# Side-chain chemistry of a minibinder for an aphid SWIM-type domain protein

The target was a SWIM-type domain-containing protein from Aphididae, possibly a single domain of it.

Target sequence: MTSRLLPAIVQEVLDNLRKDYEQRSCIEELLLSLNSVFGSTLTEHALELIDDGSVFLILSHQRSIFQIVGSRGDIYTIMETANFCTCNFFKHQVLKDKALCCKHFLAAKVALILGSFKTKNETPEGITSIMISAYGNQES

Starting minibinder: DRRRSRRVVRQLPKIFERFLEALREARGEGDKRLLKRLFRIFLAAIEKVARSYGDRSVRRALEDLIEIMREFRRAVERQ

The predicted pose of the binder on its target:
């Protein structure tokens, strides 16, 4: 149970940054805040993914997930309701509490704050398949 | 487990040092006010999460962190 402490803190901070941005709509303040919490390198990488149009919100019924498309076509799945990403950095660093989050997770969350993502509709079977594949690959 | 709690304690001081550095480099009162507000948001998030945990070992590690946070808060106020 203690292994989820850091993700809970990160999520609370991101929720407050979203509220602030909704009220103030100042990108410079958001960037300063993100740099101060996550560091400028991770923040810049997340913003590059957003600017490149690589962040997709996949919708099906009452479910949603993010997919981030990497520069070589790799697809990274982000679970919206859980602090999770399918990338190796998440598996080896974030899950072991050695890092706050990966760039894919941060990109998904910042894209939500900015409203800067692409939306795709998916069948219930399709989104279930994506989630099973992401979850099963974590085990290997 | 206690290893994961100790790793959290190590990660958070790095964030506090980034806050202090950003405050030292801030060019105006607006940026300083924003960073101090962000710092208070971050501390409140840690306290909220700490209060939700009932395990004594996790709670002790978080109380040590809260004391570090108070020391860091005093440093922030001196900026």

Every structure and every effect on binding described here was computed, not measured.

## The two contact helices

The first candidate combined p.Arg4Gln, p.Gln11Lys and p.Ile15Thr in binder helix 1 with p.Tyr53Glu in a loop, and predicted affinity fell. Originally, binder Arg4 formed a salt bridge with target Asp97, Gln11 hydrogen-bonded to the backbone of target Lys98, and Ile15 and Tyr53 lay against target Leu100 and Leu5, respectively. The candidate could not be placed reliably, and no single mutation could be blamed. The starting design remained the incumbent, the best so far.

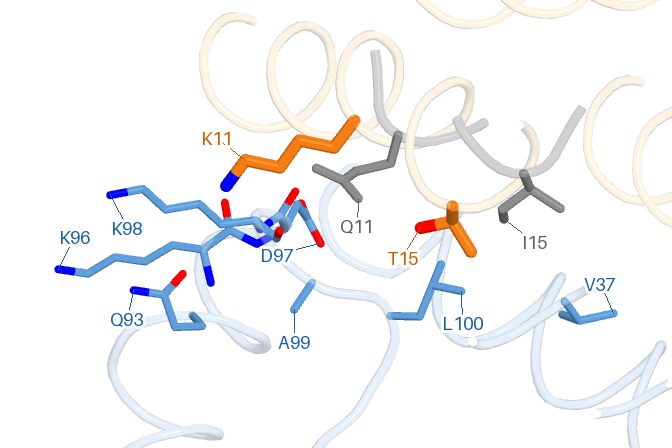
Mutations p.Gln11Lys and p.Ile15Thr are laid onto the earlier pose near target Asp97, Lys98 and Leu100, with old side chains gray, new ones orange and target residues blue. Dashes in these pictures mark polar contacts in a single prediction; only those that persist from model to model count as bonds in the text.

On its own, p.Phe19Glu in helix 1 gave a predicted loss. The phenylalanine had rested on target Ser36 and Val37, and with glutamate no dependable binding mode emerged. A carboxylate is costly to strip of water, which probably made it a poor neighbour for the valine.

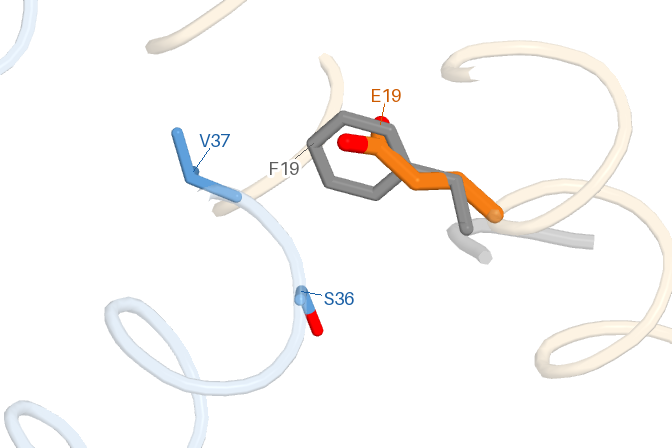
Mutation p.Phe19Glu is shown beside target Ser36 and Val37.

A candidate carrying p.Arg18Lys in helix 1 and p.Arg37Tyr, p.Ala45Lys and p.Ile46Val in helix 2 was a far poorer predicted binder. Binder Arg18 had hydrogen-bonded to the backbone of target Ser36 and Val37, while Arg37 paired with target Asp20. Binder Ala45 and Ile46 had met target Glu12 and Ile9. Lost polar bonds or crowding may have contributed, but the new arrangement was too uncertain to tell.

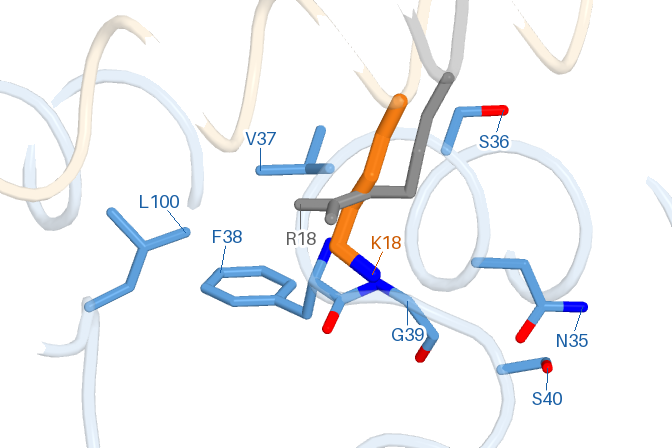
Mutation p.Arg18Lys is overlaid on the earlier pose near target Ser36, Val37 and Gly39.

With p.Gln11Asn, p.Leu34Asp, p.Ile46His and p.Tyr53Ile, predicted affinity fell sharply. In the incumbent, Leu34 and Ile46 of helix 2 covered target Leu32 and Ile9, and binder Gln11 and Tyr53 bonded to the target's backbone. No convincing complex was found. Placing polar groups against two hydrophobic residues was a plausible cause, though neither change was tested alone.

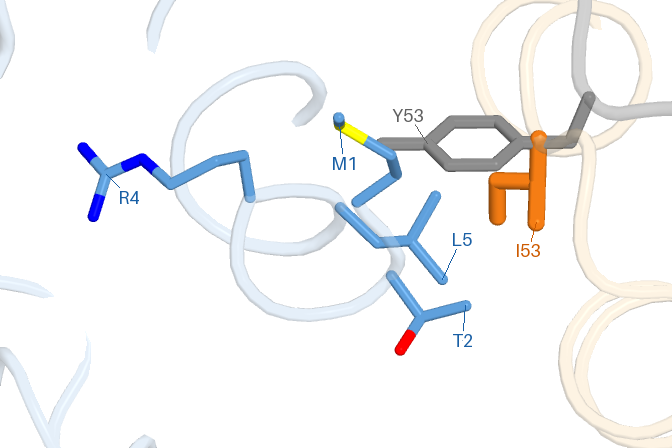
Mutation p.Tyr53Ile is superimposed on the earlier pose beside target Thr2, Arg4 and Leu5.

Together, p.Ser5Ala, p.Arg18Trp, p.Arg37Met and p.Val58Leu brought a large predicted loss. Binder Ser5 in helix 1 and Val58 in helix 3 had only grazed target Thr2, whereas the two arginines supplied backbone hydrogen bonds and a salt bridge. Their removal seemed the likelier explanation, although the candidate's position on the target was unresolved.

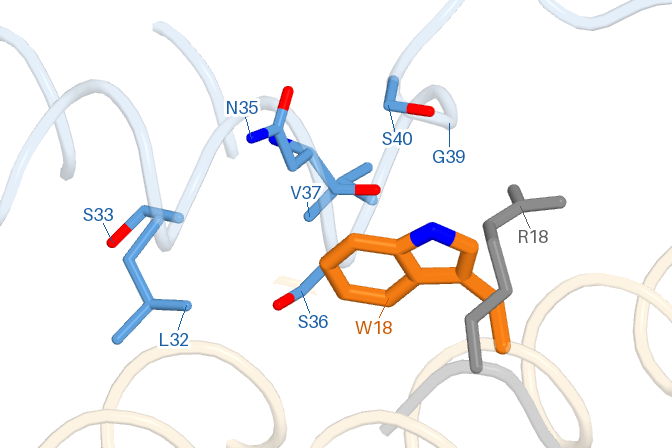
Mutation p.Arg18Trp is laid onto the earlier pose near target Asn35, Ser36 and Val37.

## The target's amino terminus and the Asp97 loop

The charge reversal p.Arg4Glu, early in helix 1, gave a predicted gain and produced a new incumbent. Arginine had engaged target Ser3, Leu95 and Asp97, whereas glutamate hydrogen-bonded to target Thr2. The binder shifted, bringing its Ile15, Arg18 and Phe19 against target Leu6, Leu100 and Ile9 while giving up some packing on target Glu29, Leu32 and Ser36. The new seating apparently outweighed the lost salt bridge.

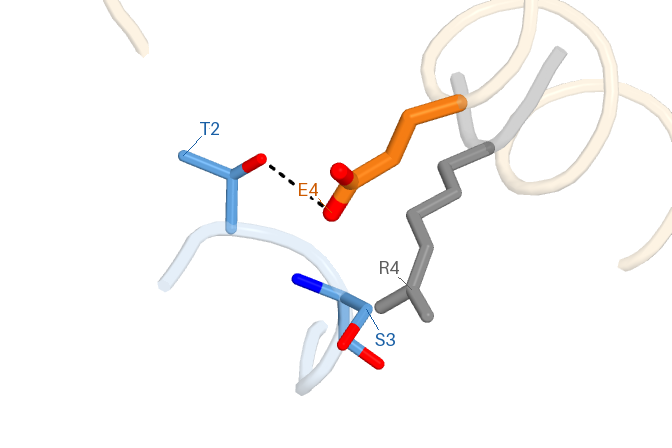
Mutation p.Arg4Glu appears beside target Thr2 and Ser3, with the old binder laid onto the new pose.

Predicted affinity was lower with the loop mutation p.Tyr53Glu. Tyrosine had lain against target Thr2 and Leu5, and glutamate kept only the latter. The binder moved, gaining a salt bridge from its Arg7 to target Asp97 but surrendering the recently acquired packing on target Leu6, Ile9 and Leu100. In this sequence, the ring may have helped to hold that seating.

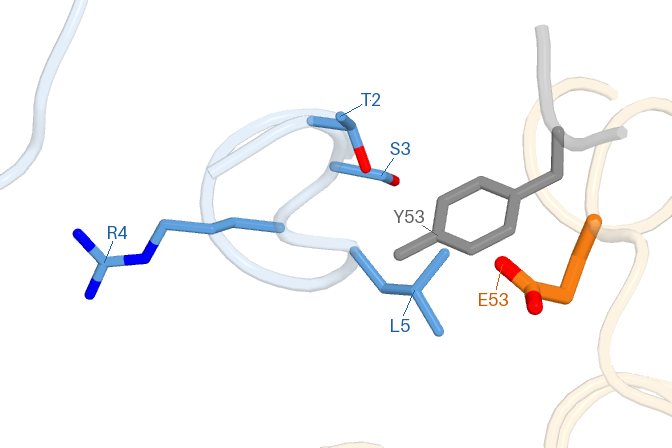
Mutation p.Tyr53Glu is shown with target Thr2 through Leu5.

In helix 3, p.Leu62Ile was expected to reduce affinity. Leucine had reached target Leu5, but isoleucine made no lasting contact, and a backbone hydrogen bond between binder Ile41 and target Asn16 also disappeared. The two side chains are isomers, so the position of the branch probably mattered more than hydrophobicity.

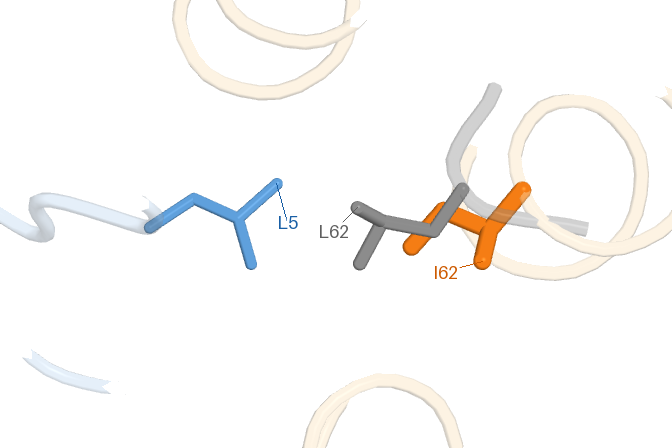
Mutation p.Leu62Ile is drawn next to target Leu5.

The helix 1 mutation p.Gln11Lys made a better predicted binder and was carried forward. In the incumbent, glutamine had merely brushed target Asp97. Lysine lay against that residue and formed a salt bridge with it, a likely source of the gain. The same mutation had been part of the first candidate, which showed how little a group's outcome can say about one member.

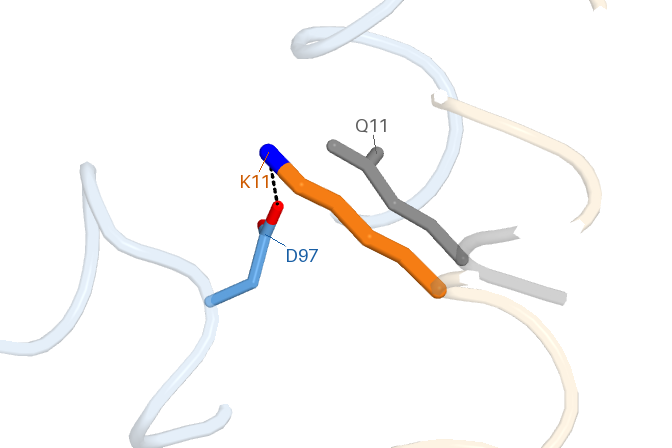
Mutation p.Gln11Lys is shown beside target Asp97.

## The Leu32 patch and the Leu5 end

The combination of p.Lys11Leu, p.Leu34Ala, p.Ala44Ser and p.Tyr53Asp lowered predicted affinity. Binder Leu11 touched target Leu6, Asp97, Ala99 and Leu100 but could not keep the salt bridge. Position 34 exchanged target Leu32 for Glu29, while binder Ser44 in helix 2 and Asp53 made little or no contact. The binder also shifted, so the missing lysine charge was only one possible cause.

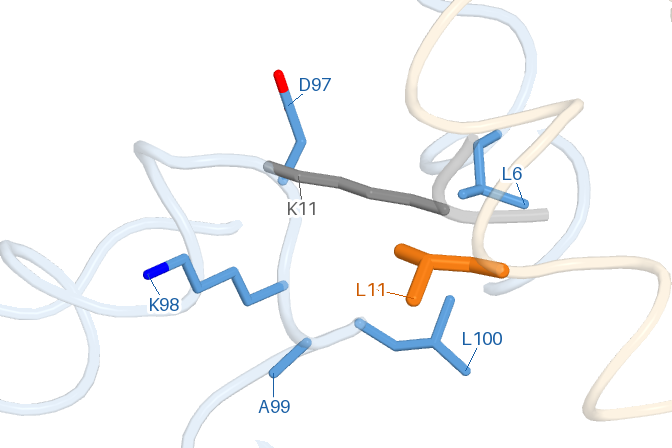
Mutation p.Lys11Leu appears among target Leu6, Asp97, Ala99 and Leu100, with the old binder laid onto the new pose.

When p.Phe19Ile, p.Leu34Ala, p.Leu35Val and p.Tyr53Asp were made together, predicted affinity rose, and all four entered the incumbent. In a shifted pose, Val35 of helix 2 took over target Leu32 as Ala34 moved to target Glu29. Binder Lys11 added packing on target Leu6 and hydrogen bonds to the backbone of target Asp97 and Lys98. Meanwhile, positions 19 and 53 let go of target Ile9 and Leu5. Two mutations were shared with the previous candidate, so the difference lay among binder positions 11, 19, 35 and 44.

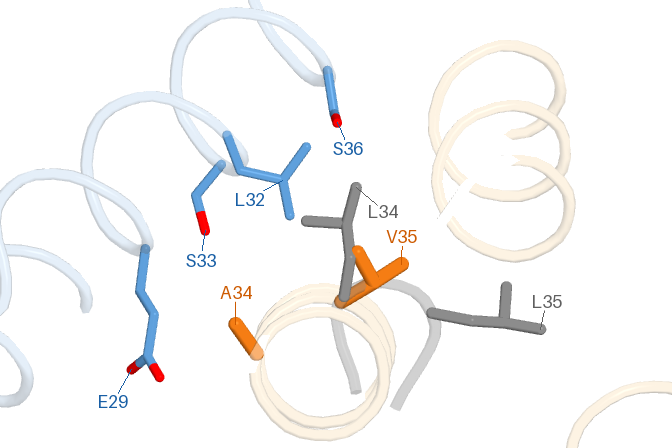
Mutations p.Leu34Ala and p.Leu35Val are shown with target Glu29, Leu32, Ser33 and Ser36.

Introducing p.Val58Arg into helix 3 left predicted affinity essentially unchanged, and valine stayed. Both side chains leaned on target Leu5, and binder Leu62 regained contact with it. Arginine's aliphatic stem could presumably stand in for a small hydrophobic residue here.

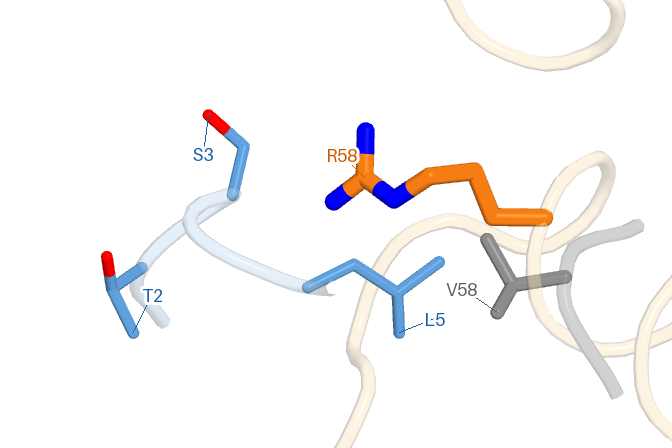
Mutation p.Val58Arg is drawn near target Thr2, Ser3 and Leu5.

## The central hydrophobic face

A large predicted loss followed p.Ile15Thr in helix 1. Isoleucine had sat against target Val37, whereas threonine met target Leu6 and Asp97 in an altered pose. Binder Arg18 and Arg37 found new contacts, but binder Lys11 lost its hold on target Leu6 and the loop backbone. A larger, wholly nonpolar side chain at position 15 seemed to keep the helix in register.

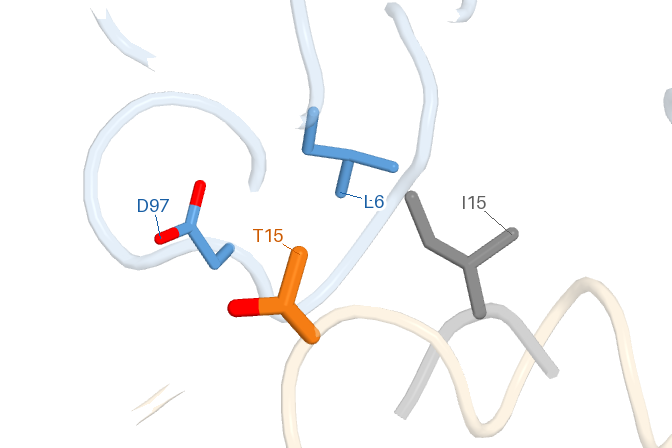
Mutation p.Ile15Thr appears near target Leu6 and Asp97, with the old binder laid onto the new pose.

Predicted affinity was much lower for a candidate with p.Arg37Met, p.Leu38Val, p.Phe42Tyr and p.Ala45Gly, all in helix 2. Binder Arg37 had bridged to target Asp20 and Glu29, and Leu38 had covered target Ser33 and Val37. Binder Phe42 had skimmed target Ile9 and Val13, with Ala45 against target Glu12. No trustworthy pose remained. Lost charge pairing, shorter reach and glycine's tendency to loosen helices were all possible contributors.

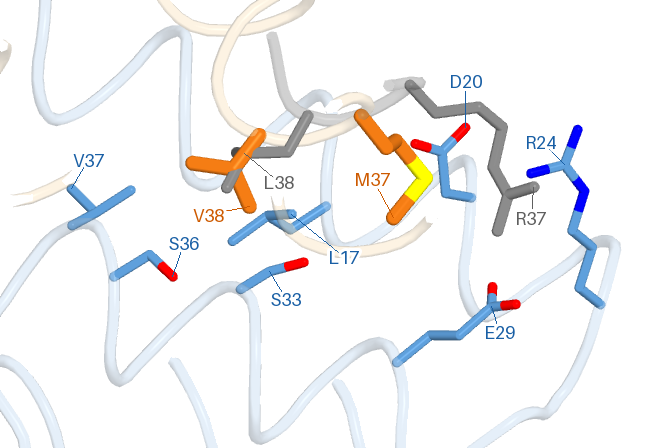
Mutations p.Arg37Met and p.Leu38Val are shown with target Asp20, Glu29, Ser33 and Val37.

The set p.Arg7Lys, p.Ile15Val, p.Ala45Ser and p.Val49Leu, spanning helices 1 and 2, was expected to reduce affinity greatly. Position 7 lost its salt bridge to target Asp97, and position 49 kept target Ala8 and Ile9 but lost Leu5. Binder Val15 still reached target Val37, and Ser45 even added a hydrogen bond to target Asn16, although binder Lys11 lost one to target Asp97. Several conservative changes may have added up to a poor fit.

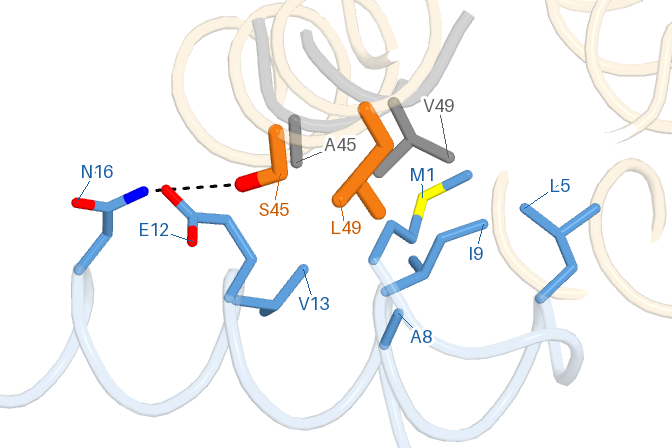
Mutations p.Val49Leu and p.Ala45Ser are drawn with target Leu5, Ala8, Ile9, Glu12 and Asn16.

## The periphery and the start of helix 1

The candidate with p.Met69Ser in helix 3 was a poorer predicted binder. Neither residue held a contact with the target, and binder Phe42 and Leu62 actually gained packing on target Val13 and Leu5. The contacts did not explain this result.

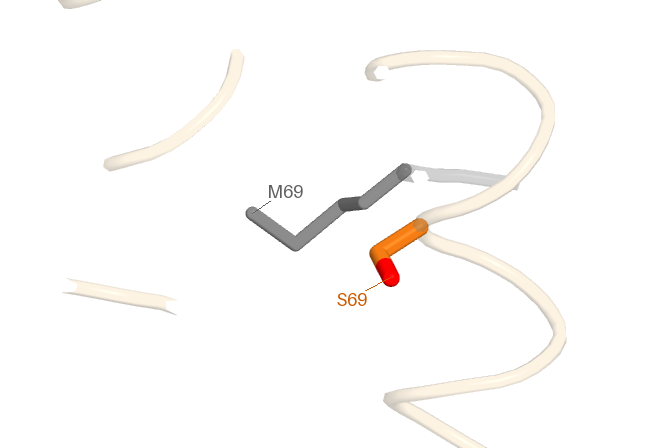
Mutation p.Met69Ser is shown with no target residue close enough to draw.

In helix 1, p.Arg7Asn made no appreciable difference to predicted affinity and was not kept. Asparagine stayed against target Asp97 and replaced the salt bridge with a hydrogen bond. A neutral polar partner therefore seemed sufficient, which cautioned against blaming the lost salt bridge alone in the candidate containing p.Arg7Lys.

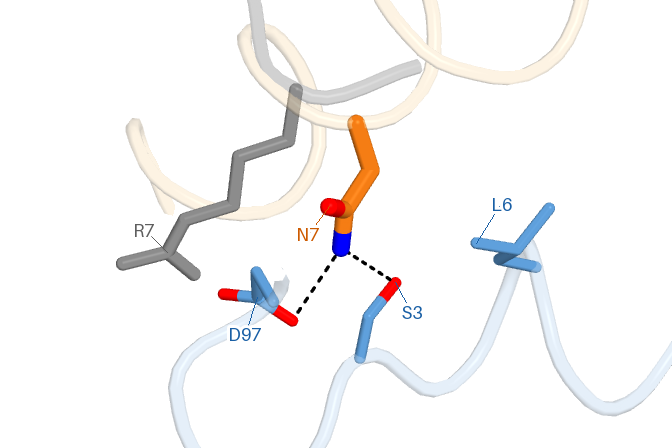
Mutation p.Arg7Asn appears beside target Ser3, Leu6 and Asp97.

The mutation p.Ser5Leu, also in helix 1, was expected to enhance affinity and joined the incumbent. Neither serine nor leucine touched the target consistently, so the interface offered no explanation. Leucine favors helices more than serine does and might have steadied this segment, but that remained conjecture.

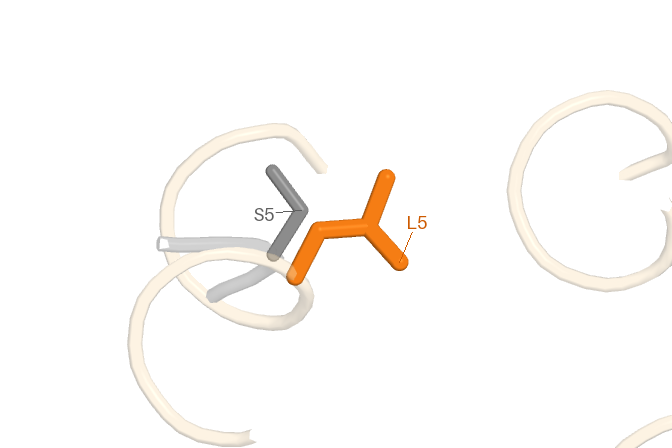
Mutation p.Ser5Leu is drawn without target residues, none being near enough.

Combining p.Glu4Asn, p.Arg7His, p.Lys48Asn and p.Val49Trp caused a steep fall in predicted affinity. In the incumbent, Glu4 hydrogen-bonded to the backbone of target Arg4 and Leu5, at the start of a helix where exposed amides generally suit a carboxylate. Binder Arg7 and Lys48 paired with target Asp97 and Glu12, and Val49 nestled among target Leu5, Ala8 and Ile9. The candidate had no well-defined placement, perhaps because charges were removed while tryptophan crowded a valine-sized site.

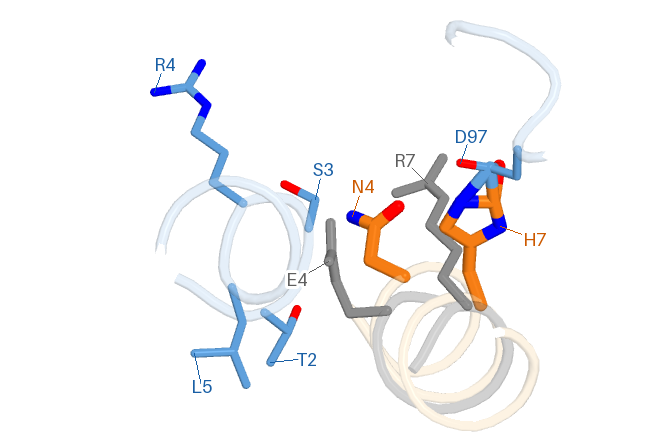
Mutations p.Glu4Asn and p.Arg7His are shown with target Thr2 through Leu5 and Asp97.

## The interface as a whole

The best design overall carried p.Arg4Glu, p.Ser5Leu, p.Gln11Lys, p.Phe19Ile, p.Leu34Ala, p.Leu35Val and p.Tyr53Asp. It was a far better predicted binder than the starting design, and its interface was modelled with confidence.

Final minibinder: DRRELRRVVRKLPKIFERILEALREARGEGDKRAVKRLFRIFLAAIEKVARSDGDRSVRRALEDLIEIMREFRRAVERQ

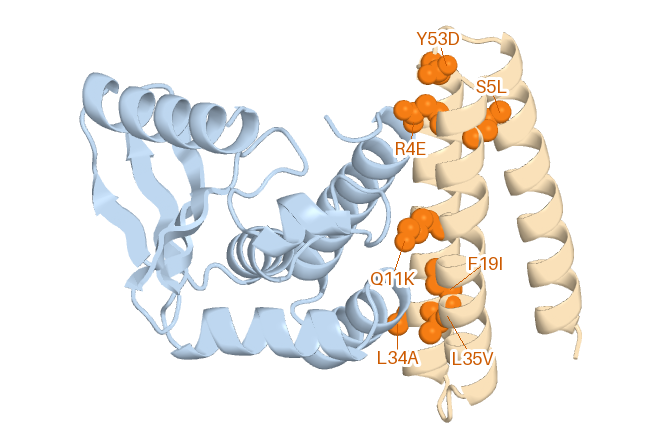
The whole final complex shows the target in pale blue and the binder in pale orange, with side chains that differ from the start as orange spheres.

At the centre, the predictions favored closely fitting aliphatic side chains. Binder Val8, Leu12, Ile46, Val49 and Val58 covered the target's patch of Leu5, Leu6 and Ile9. Binder Ile15 and Leu38 met target Val37, and Val35 met target Leu32. Single mutations supported keeping isoleucine at position 15 and leucine at 62.

Around that centre, they favored complementary polar groups. The clearest cases were glutamate at binder position 4, by the target's amino-terminal helix, and lysine at 11, by the Asp97 loop. Position 7 accepted arginine or asparagine. Binder Arg18 bonded to the backbone of target Ser36 and Val37, Arg37 paired with target Asp20 and Glu29, Lys48 with target Glu12, and Asp53 with target Arg4, although none of these was tested in isolation.

The predictions disfavored threonine at binder position 15, glutamate at 19 and serine at 69, as well as glutamate at 53 where it was tried. With less certainty, since the mutations came in groups, they also argued against removing the arginines at 18 and 37, making position 46 polar, or enlarging the small side chains at 45 and 49.